# Reshaping an antibody interface on a DNA repair methyltransferase

The surface this antibody Fv covers is a run of loops flanked by helices, where exposed proline and aromatic rings lie close to charged side chains. It belongs to methylated-DNA--protein-cysteine methyltransferase from core chlorophytes, and the sequence may represent only one domain. All structures here are predictions, and every effect comes from comparing modelled interfaces, with nothing measured in a laboratory.

Target sequence: MTIDRPPTAYEERVYTMCSAIPKGRVTTYGDMAKALSPPSCARAVGQAMRRNPFAPKVPCHRVVASDLKLGGFKGSWGTETANVKLKRQMLLEEGVEIEGDLIGRHCVVRAGELQRLVAGKK

Starting antibody: VH: EVQLVQSGAEVKKPGSSVKVSCKASGYTFTNYPIHWVRQAPGQGLEWIGYIIPRLGITKYAQKFQGRVTLTSDKSTSTAYMELSSLRSEDTAVYYCAREVGGDNYFDVWGQGTTVTVSS VL: DIQMTQSPSSLSASVGDRVTITCRASEHIAYFLSWYQQKPGKVPKLLIYNADNLAEGVPSRFSGSGSGTDFTLTISSLQPEDVATYYCQHDSVESSTFGQGTRLEIK

Predicted starting complex, target first:
């Protein structure tokens, strides 16, 4: 996605939190929303992720839907698109467990752990 | 035209620090990661780290962790690399380079800054 | 950190020869590999990105291939201006790594 405008203050908070997600782990849009200060909602986090101009350095591929299935990536949705296939490949190489398109529960960073990771990363 | 213009050559004594600047022009500075890479005389390219200027997010090569600090000044569109506790083996040409997001390559390089560390 | 190993370290070839340089990653990197050319006294220049995409303005005699751990840069017909050192590079969220370089000379 090509973006002509700089990120908003909200988007910067989302991207900073996203950067704290470790290799081999994922979080959900909802967990990110809960972890933000002030808290947000999953839809707003998802819109920020779709606009991410710093991918993959800000690793939006590490953010999935609450049902732990692969969601959209780089503005594309559905499991058949080239961008969603790329997301799957990136997660597998990072060591995330995926069966079909379902992410293993042990790979998930929940809101509390995410907040601690952000605080430790500065 | 997209350009990265670096500060001039430095001669330093062991144990001191050096701060190299990299001024960007021709594009929106904060939208692109800036990487730092060095090349010792007769040697290959060695990655030091990157900064995302908009977010202040940095990553460093393990070898440089604890000795390098990457910063930026959005108002002057300038990135900085500071390397401390200099040794003779830090003698090198230091480059800044802009990353094109989404494709993971460096499309524009600064001209390089020679840092010489000698007693 | 991922290690990138190039082969050969140096080679000498004649104008018109087909030249092949390889790069091996210490772990699977999909197709996230770039090739750079550095001529003596000059800054590095991007040749290939994402393993096989030719960068703007790069002559068509250059090509890249490979995925996973094994990658190849090919010059189909070597020209005098191709005297340079060639580097492969992998870039990731956590770090970036260059190969040690391959110095190419004309016989």
């Amino acid at each position: 996605m090509t973006i002509d405008r700089p990120p908003t203050a909200y988007e910067e908070r989302v991207y900073t939190m996203c950067s704290a997600i470790p290799k081999g782990r994922v979080t959900t849009y909802g967990d990110m929303a809960k972890a933000l200060s002030p808290p947000s909602c999953a839809r707003a986090v998802g819109q920020a992720m779709r606009r991410n101009p710093f991918a993959p350095k800000v690793p939006c591929h590490r953010v999935v839907a609450s049902d732990l299935k692969l969601g959209g990536f780089k503005g594309s949705w559905g499991t058949e698109t080239a961008n969603v296939k790329l997301k799957r490949q990136m997660l597998l190489e990072e060591g995330v467990e995926i069966e079909g398109d379902l992410i293993g529960r042990h790979c998930v960073v929940r809101a509390g752990e995410l907040q601690r990771l952000v605080a430790g990363k500065k | 035209e997209v350009q990265l213009v670096q500060s001039g050559a430095e001669v330093k004594k062991p144990g001191s620090s050096v701060k190299v600047s990299c001024k960007a022009s021709g594009y929106t500075f904060t939208n692109y990661p800036i990487h730092w890479v060095r090349q010792a005389p007769g040697q290959g390219l060695e990655w030091i780290g990157y900064i995302i200027p908009r977010l202040g997010i940095t990553k460093y090569a393990q070898k440089f962790q604890g000795r390098v600090t990457l910063t930026s000044d959005k108002s002057t569109s300038t990135a900085y690399m500071e390397l401390s506790s200099l040794r003779s083996e830090d003698t090198a040409v230091y480059y800044c380079a802009r990353e094109v997001g989404g494709d993971n390559y460096f499309d524009v390089w600064g001209q390089g800054t020679t840092v010489t560390v000698s007693s | 950190d991922i290690q990138m190993t190039q082969s050969p370290s140096s080679l000498s070839a004649s104008v018109g020869d087909r030249v092949t340089i390889t790069c091996r990653a210490s772990e699977h990197i999909a197709y996230f590999l770039s090739w750079y050319q550095q001529k003596p006294g000059k800054v590095p220049k991007l040749l290939i990105y994402n393993a096989d995409n030719l960068a703007e303005g790069v002559p068509s005699r250059f090509s890249g291939s490979g995925s996973g751990t094994d990658f190849t840069l090919t010059i189909s017909s070597l020209q005098p201006e191709d005297v340079a050192t060639y580097y492969c590079q992998h870039d990731s969220v956590e770090s970036s790594t260059f190969g040690q370089g391959t110095r190419l000379e004309i016989k």

Heavy- and light-chain residues carry the prefixes H: and L:, and target residues carry none. Numbering runs sequentially along each chain and follows no antibody scheme.

At the outset, CDR-H2 lies over E12, Y15 and F54, while CDR-L1 meets the helix bearing L86, Q89 and M90. Between them, CDR-H3 and CDR-L3 surround the target loop around K57. Each new design is compared with the working design, the best so far, which is initially the starting antibody.

## The two flanks: CDR-H2 and CDR-L1

Design 1 combines H:P33F/H:R54K/L:E94L, and the modelled interface deteriorates sharply. Originally, H:P33 grazes K57, H:R54 forms a salt bridge with E12 while resting against P6, P7 and F54, and L:E94 pairs with R62. The variant cannot be placed reliably on the target. Added bulk near K57 or the missing partner for R62 could be responsible, but the three substitutions cannot be separated here, and none is kept.

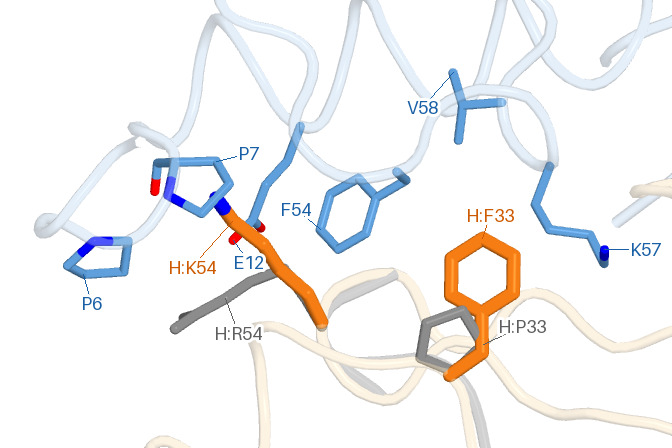
H:R54K and H:P33F overlaid on the earlier pose near P7, E12, F54 and K57, with old side chains in gray, new ones in orange and target residues in blue. Only one of the repeated predictions is pictured each time, with dashes for its possible hydrogen bonds; the text follows the consensus of the predictions, so the two can differ.

Design 2, L:A30N, is predicted to improve binding. The alanine in CDR-L1 simply rests against Q89, whereas asparagine hydrogen-bonds to E93 on the same helix. Its longer side chain and amide group probably let it engage a partner that a methyl group cannot. This becomes the working design.

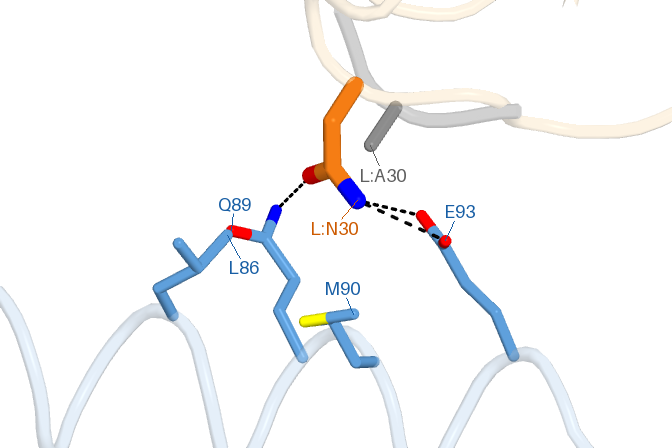
L:A30N beside L86, Q89, M90 and E93.

Design 3 carries H:R54K alone and is less likely to bind, by the model. Lysine retains the salt bridge to E12 and the contacts with P7 and F54, so the list of partners does not explain the loss. Arginine's flat guanidinium group may fit better against the rings and the carboxylate. Arginine stays.

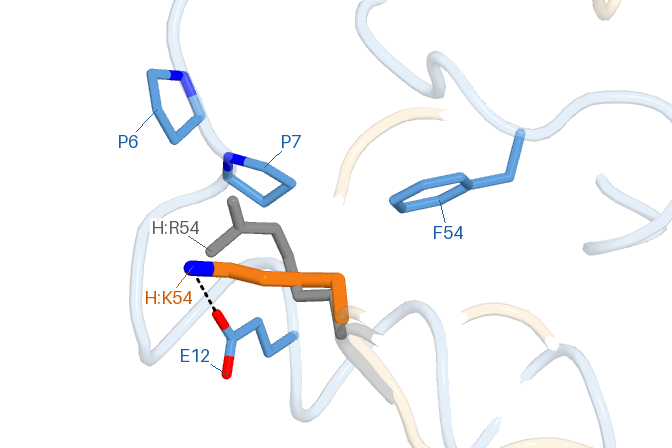
H:R54K with P6, P7, E12 and F54.

With design 4, H:N31D/L:I29L/L:N30G/L:F32N, the modelled interface deteriorates severely. In the working design, H:N31 brushes P7 and F54, L:I29 lies at the fringe of E93, L:N30 hydrogen-bonds to E93, and L:F32 leans on L86. No dependable arrangement emerges for the variant. Removing both an amide and an aromatic ring may leave CDR-L1 with little hold on the helix, though no single substitution can be blamed. All four are dropped.

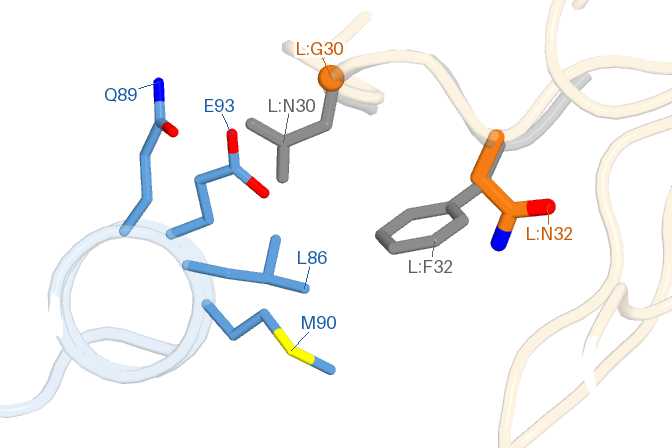
L:N30G and L:F32N overlaid on the earlier pose, next to L86, Q89, M90 and E93.

## CDR-H3 and the central loop

Design 5 introduces H:G101L, and the modelled interface improves. Glycine only skims A55, while leucine reaches F54 and K57, offering a nonpolar surface to the ring and the lysine's hydrocarbon stem. The neighbours adjust: H:G102 loses its backbone hydrogen bond to A55, H:N104 and L:V93 ease away from P56, and L:V93 gains contact with R62. The added packing appears to outweigh those losses, and the leucine is carried forward.

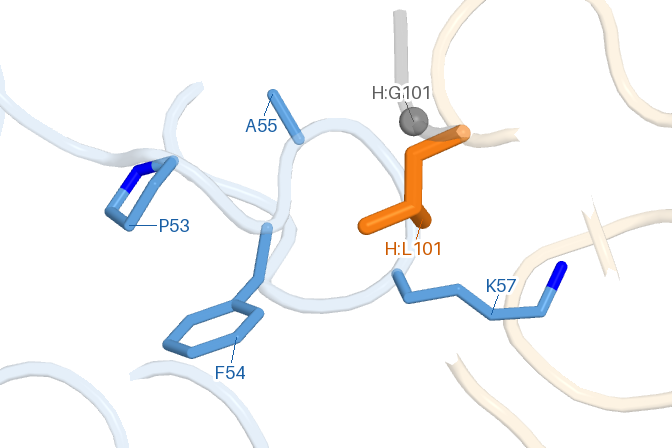
H:G101L among P53, F54, A55 and K57.

Design 6, H:I57V/H:G102D/H:D103L/H:N104R, is more likely to bind, by the model. In CDR-H2, valine keeps the isoleucine's contact with S19 and adds T16. The CDR-H3 residues show little direct change: H:D102 stays at the margin of A55, H:L103 has no lasting partner, just like the aspartate before it, and H:R104 grazes M90 as well as P56. These modest differences do not clearly account for the gain or single out a cause. All four substitutions enter the working design.

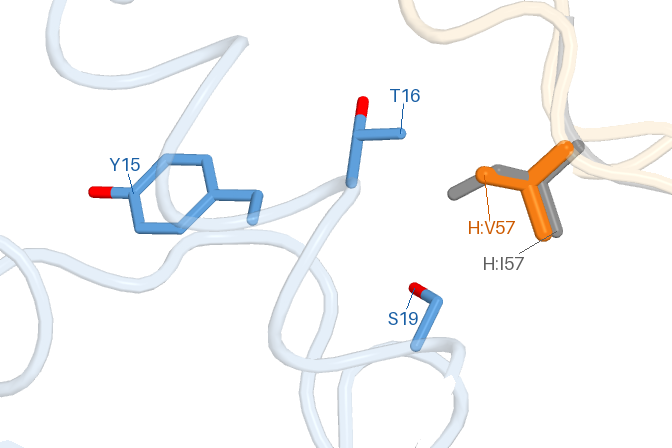
H:I57V alongside Y15, T16 and S19.

## The light chain around R62, E93 and K57

Design 7, L:E94G, is predicted to impair binding greatly. The CDR-L3 glutamate forms a salt bridge with R62, and glycine makes no consistent contact in its place. The antibody also shifts on the target, and L:N30 loses its hydrogen bond, which by this stage goes to Q89. The charge pair therefore seems to help position the light chain, although glycine's flexibility may contribute to the loss. The glutamate is retained.

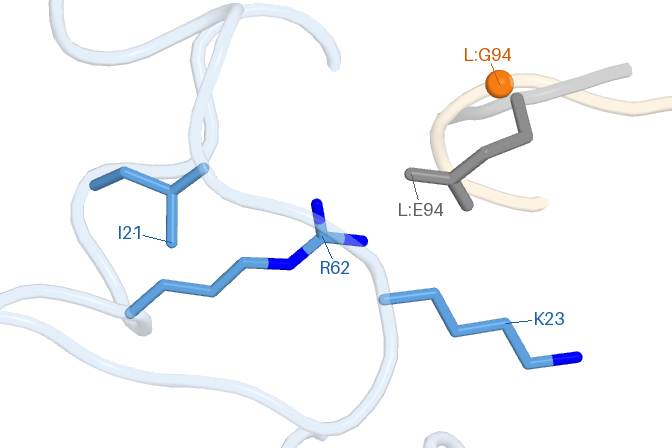
L:E94G near I21, K23 and R62.

In design 8, L:F32L leaves the modelled interface essentially unchanged. The phenylalanine now only brushes E93, and leucine makes no persistent contact, so there is probably little to lose in this pose. The working design keeps phenylalanine.

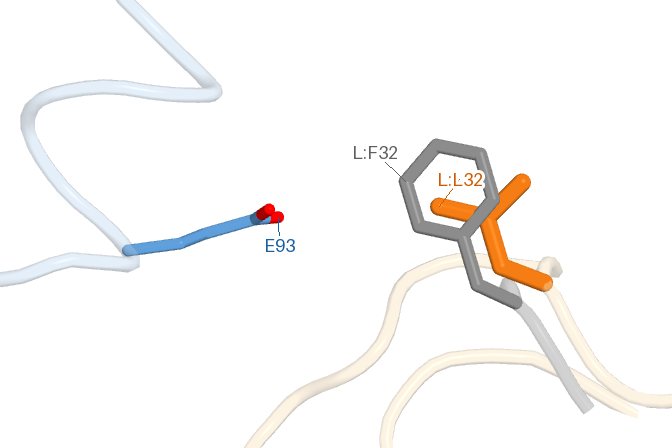
L:F32L opposite E93.

Design 9, L:D91Y, is far less likely to bind, by the model. The CDR-L3 aspartate makes a salt bridge with K57, and with tyrosine there the model finds no convincing way to seat the antibody. A large neutral ring removes the countercharge and may also crowd the lysine. It is not adopted.

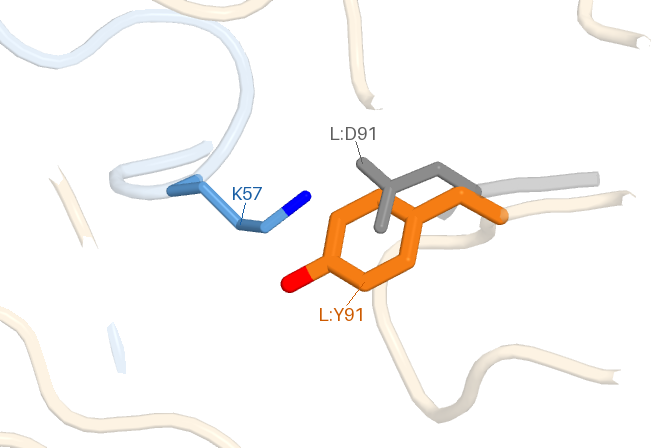
L:D91Y overlaid on the earlier pose beside K57.

Design 10 makes L:D91E, and predicted binding stays about level. Glutamate preserves the salt bridge, and L:V93 gains a contact with K57. Read alongside the tyrosine result, this suggests that the position needs a negative charge but tolerates an extra methylene group. With no clear gain, aspartate remains.

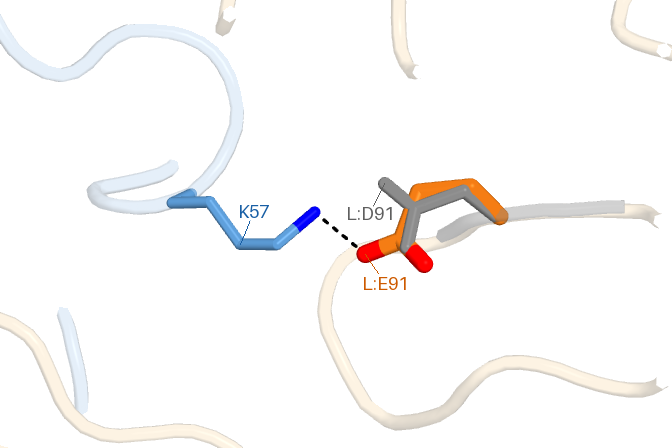
L:D91E facing K57.

## Around Y15 and F54, and along the L86 helix

In design 11, H:L55K, the modelled interface deteriorates drastically. This CDR-H2 leucine nestles against E12, Y15 and F54, and the lysine variant yields no trustworthy complex. A positive charge might seem a good match for E12, but the site probably favors a compact nonpolar group beside its aromatic rings. Leucine stays.

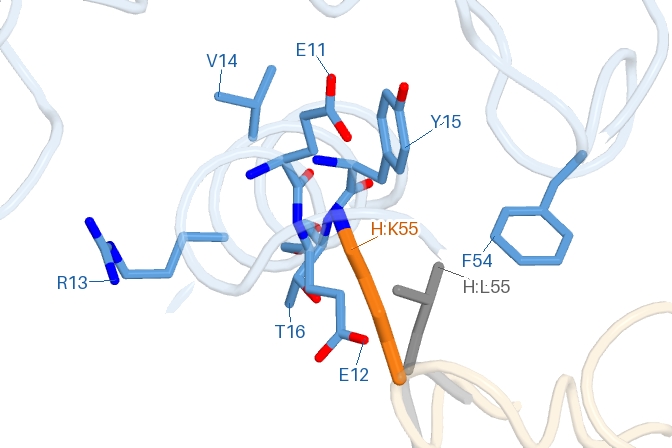
H:L55K overlaid on the earlier pose, with E12, Y15, T16 and F54 among the surrounding residues.

Design 12 brings H:Y105G/L:N30I/L:S95T and is predicted to improve binding. L:I30 exchanges the asparagine's hydrogen bond to Q89 for packing across L86, Q89 and M90, a largely nonpolar stretch that suits a branched hydrocarbon. Neither H:105 nor L:95 holds a steady contact before or after.

Elsewhere, L:Y31 settles against L86, L:F32 against M90 and H:L103 against P56, while H:V57 leaves T16 and H:L101 leaves K57. The isoleucine is the most visible change, but the other two could act through loop shape, so the credit belongs to the set. All three are carried forward.

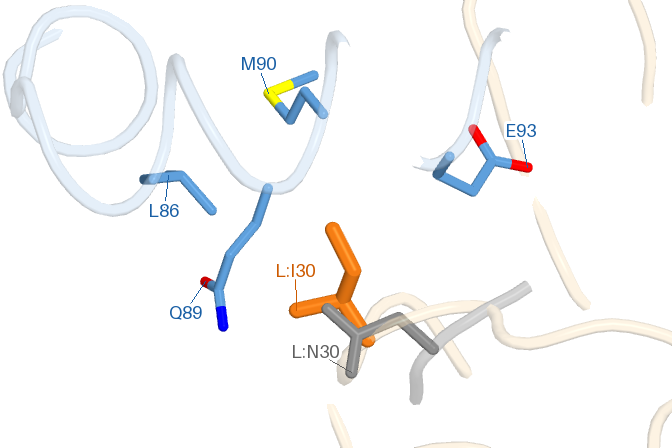
L:N30I against the helix bearing L86, Q89, M90 and E93.

Design 13, H:L55Y/H:E99F/H:L101F, is much less likely to bind, by the model. Beforehand, H:L55 sits against E12, Y15 and F54, H:E99 lies along K57 and forms a salt bridge with it, and H:L101 only lightly meets I3, P53 and F54. The variant's placement is too uncertain to assign contacts. Three new rings may overfill the interface, and K57 loses an acidic partner, but their separate effects are unknown. The working design stands.

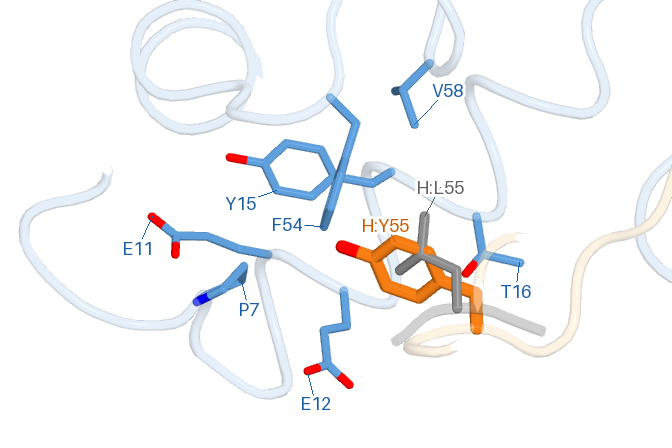
H:L55Y overlaid on the earlier pose near P7, E12, Y15 and F54.

For design 14, H:L55T/L:I30A/L:E94F, the modelled interface deteriorates steeply, and again no reliable complex forms. Threonine offers less nonpolar surface to Y15 and F54, alanine offers less to L86 and M90, and phenylalanine cannot replace the salt bridge to R62. Any of these could contribute, and the set is discarded.

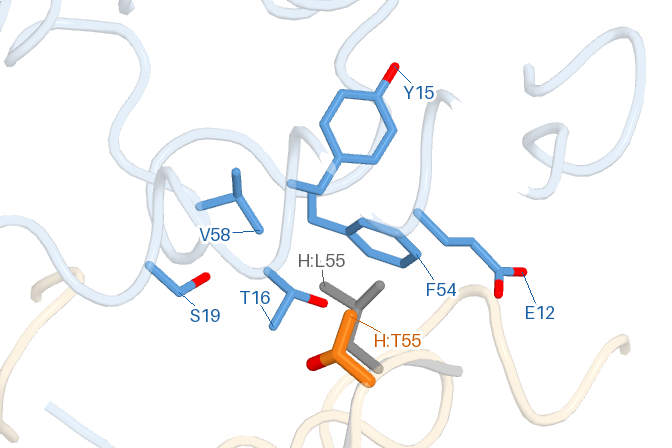
H:L55T overlaid on the earlier pose near E12, Y15, S19 and F54.

Design 15, H:T58W, has no appreciable effect on predicted binding. Neither threonine nor tryptophan at this CDR-H2 position stays in contact with the target, so the added bulk apparently finds nothing to engage. Threonine is kept.

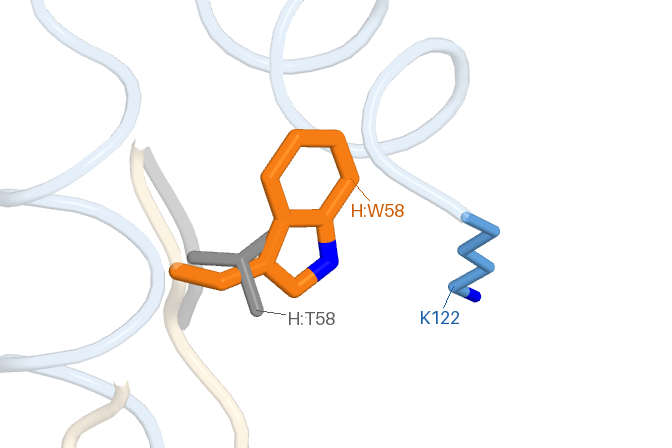
H:T58W shown with K122.

## The interface as a whole

The best overall is design 12, which differs from the start by H:I57V/H:G101L/H:G102D/H:D103L/H:N104R/H:Y105G/L:A30I/L:S95T. Its interface is modelled with confidence, and it is far more likely to bind than the starting antibody, by the model.

Final antibody: VH: EVQLVQSGAEVKKPGSSVKVSCKASGYTFTNYPIHWVRQAPGQGLEWIGYIIPRLGVTKYAQKFQGRVTLTSDKSTSTAYMELSSLRSEDTAVYYCAREVLDLRGFDVWGQGTTVTVSS VL: DIQMTQSPSSLSASVGDRVTITCRASEHIIYFLSWYQQKPGKVPKLLIYNADNLAEGVPSRFSGSGSGTDFTLTISSLQPEDVATYYCQHDSVETSTFGQGTRLEIK

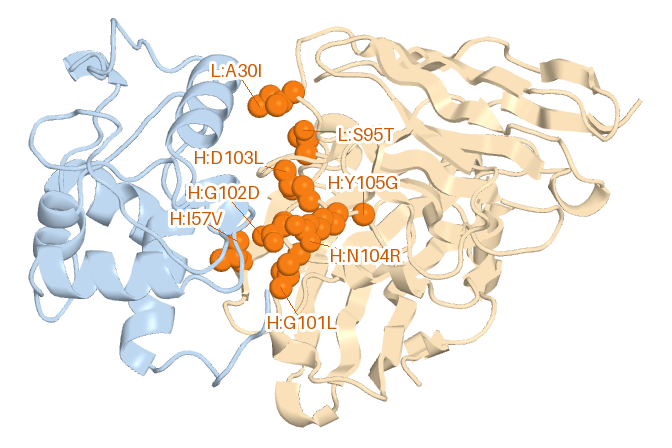
The final complex, with the target in pale blue, the antibody in pale orange and side chains that differ from the start as orange spheres.

The predictions favor acidic partners for the target's basic loop residues: glutamate at L:94 for R62, and aspartate or glutamate at L:91 for K57. H:E99 also pairs with K57, though it is never changed alone. H:Y50 and the L:S92 backbone complete the lysine's surroundings, with L:V93 and H:L103 covering nearby P56.

On one flank, the model prefers arginine to lysine at H:54 opposite E12, and leucine at H:55 against Y15 and F54. Leucine also does better than glycine at H:101, although its contacts fade in later designs. On the other flank, the favored arrangement lays L:I30, L:Y31 and L:F32 along the helix at L86 and M90. Asparagine at L:30 also improves on alanine.

The predictions argue against removing the charge at L:91 or L:94 and against placing lysine at H:55, and they show no reward for bulk at H:58, which has no steady target partner.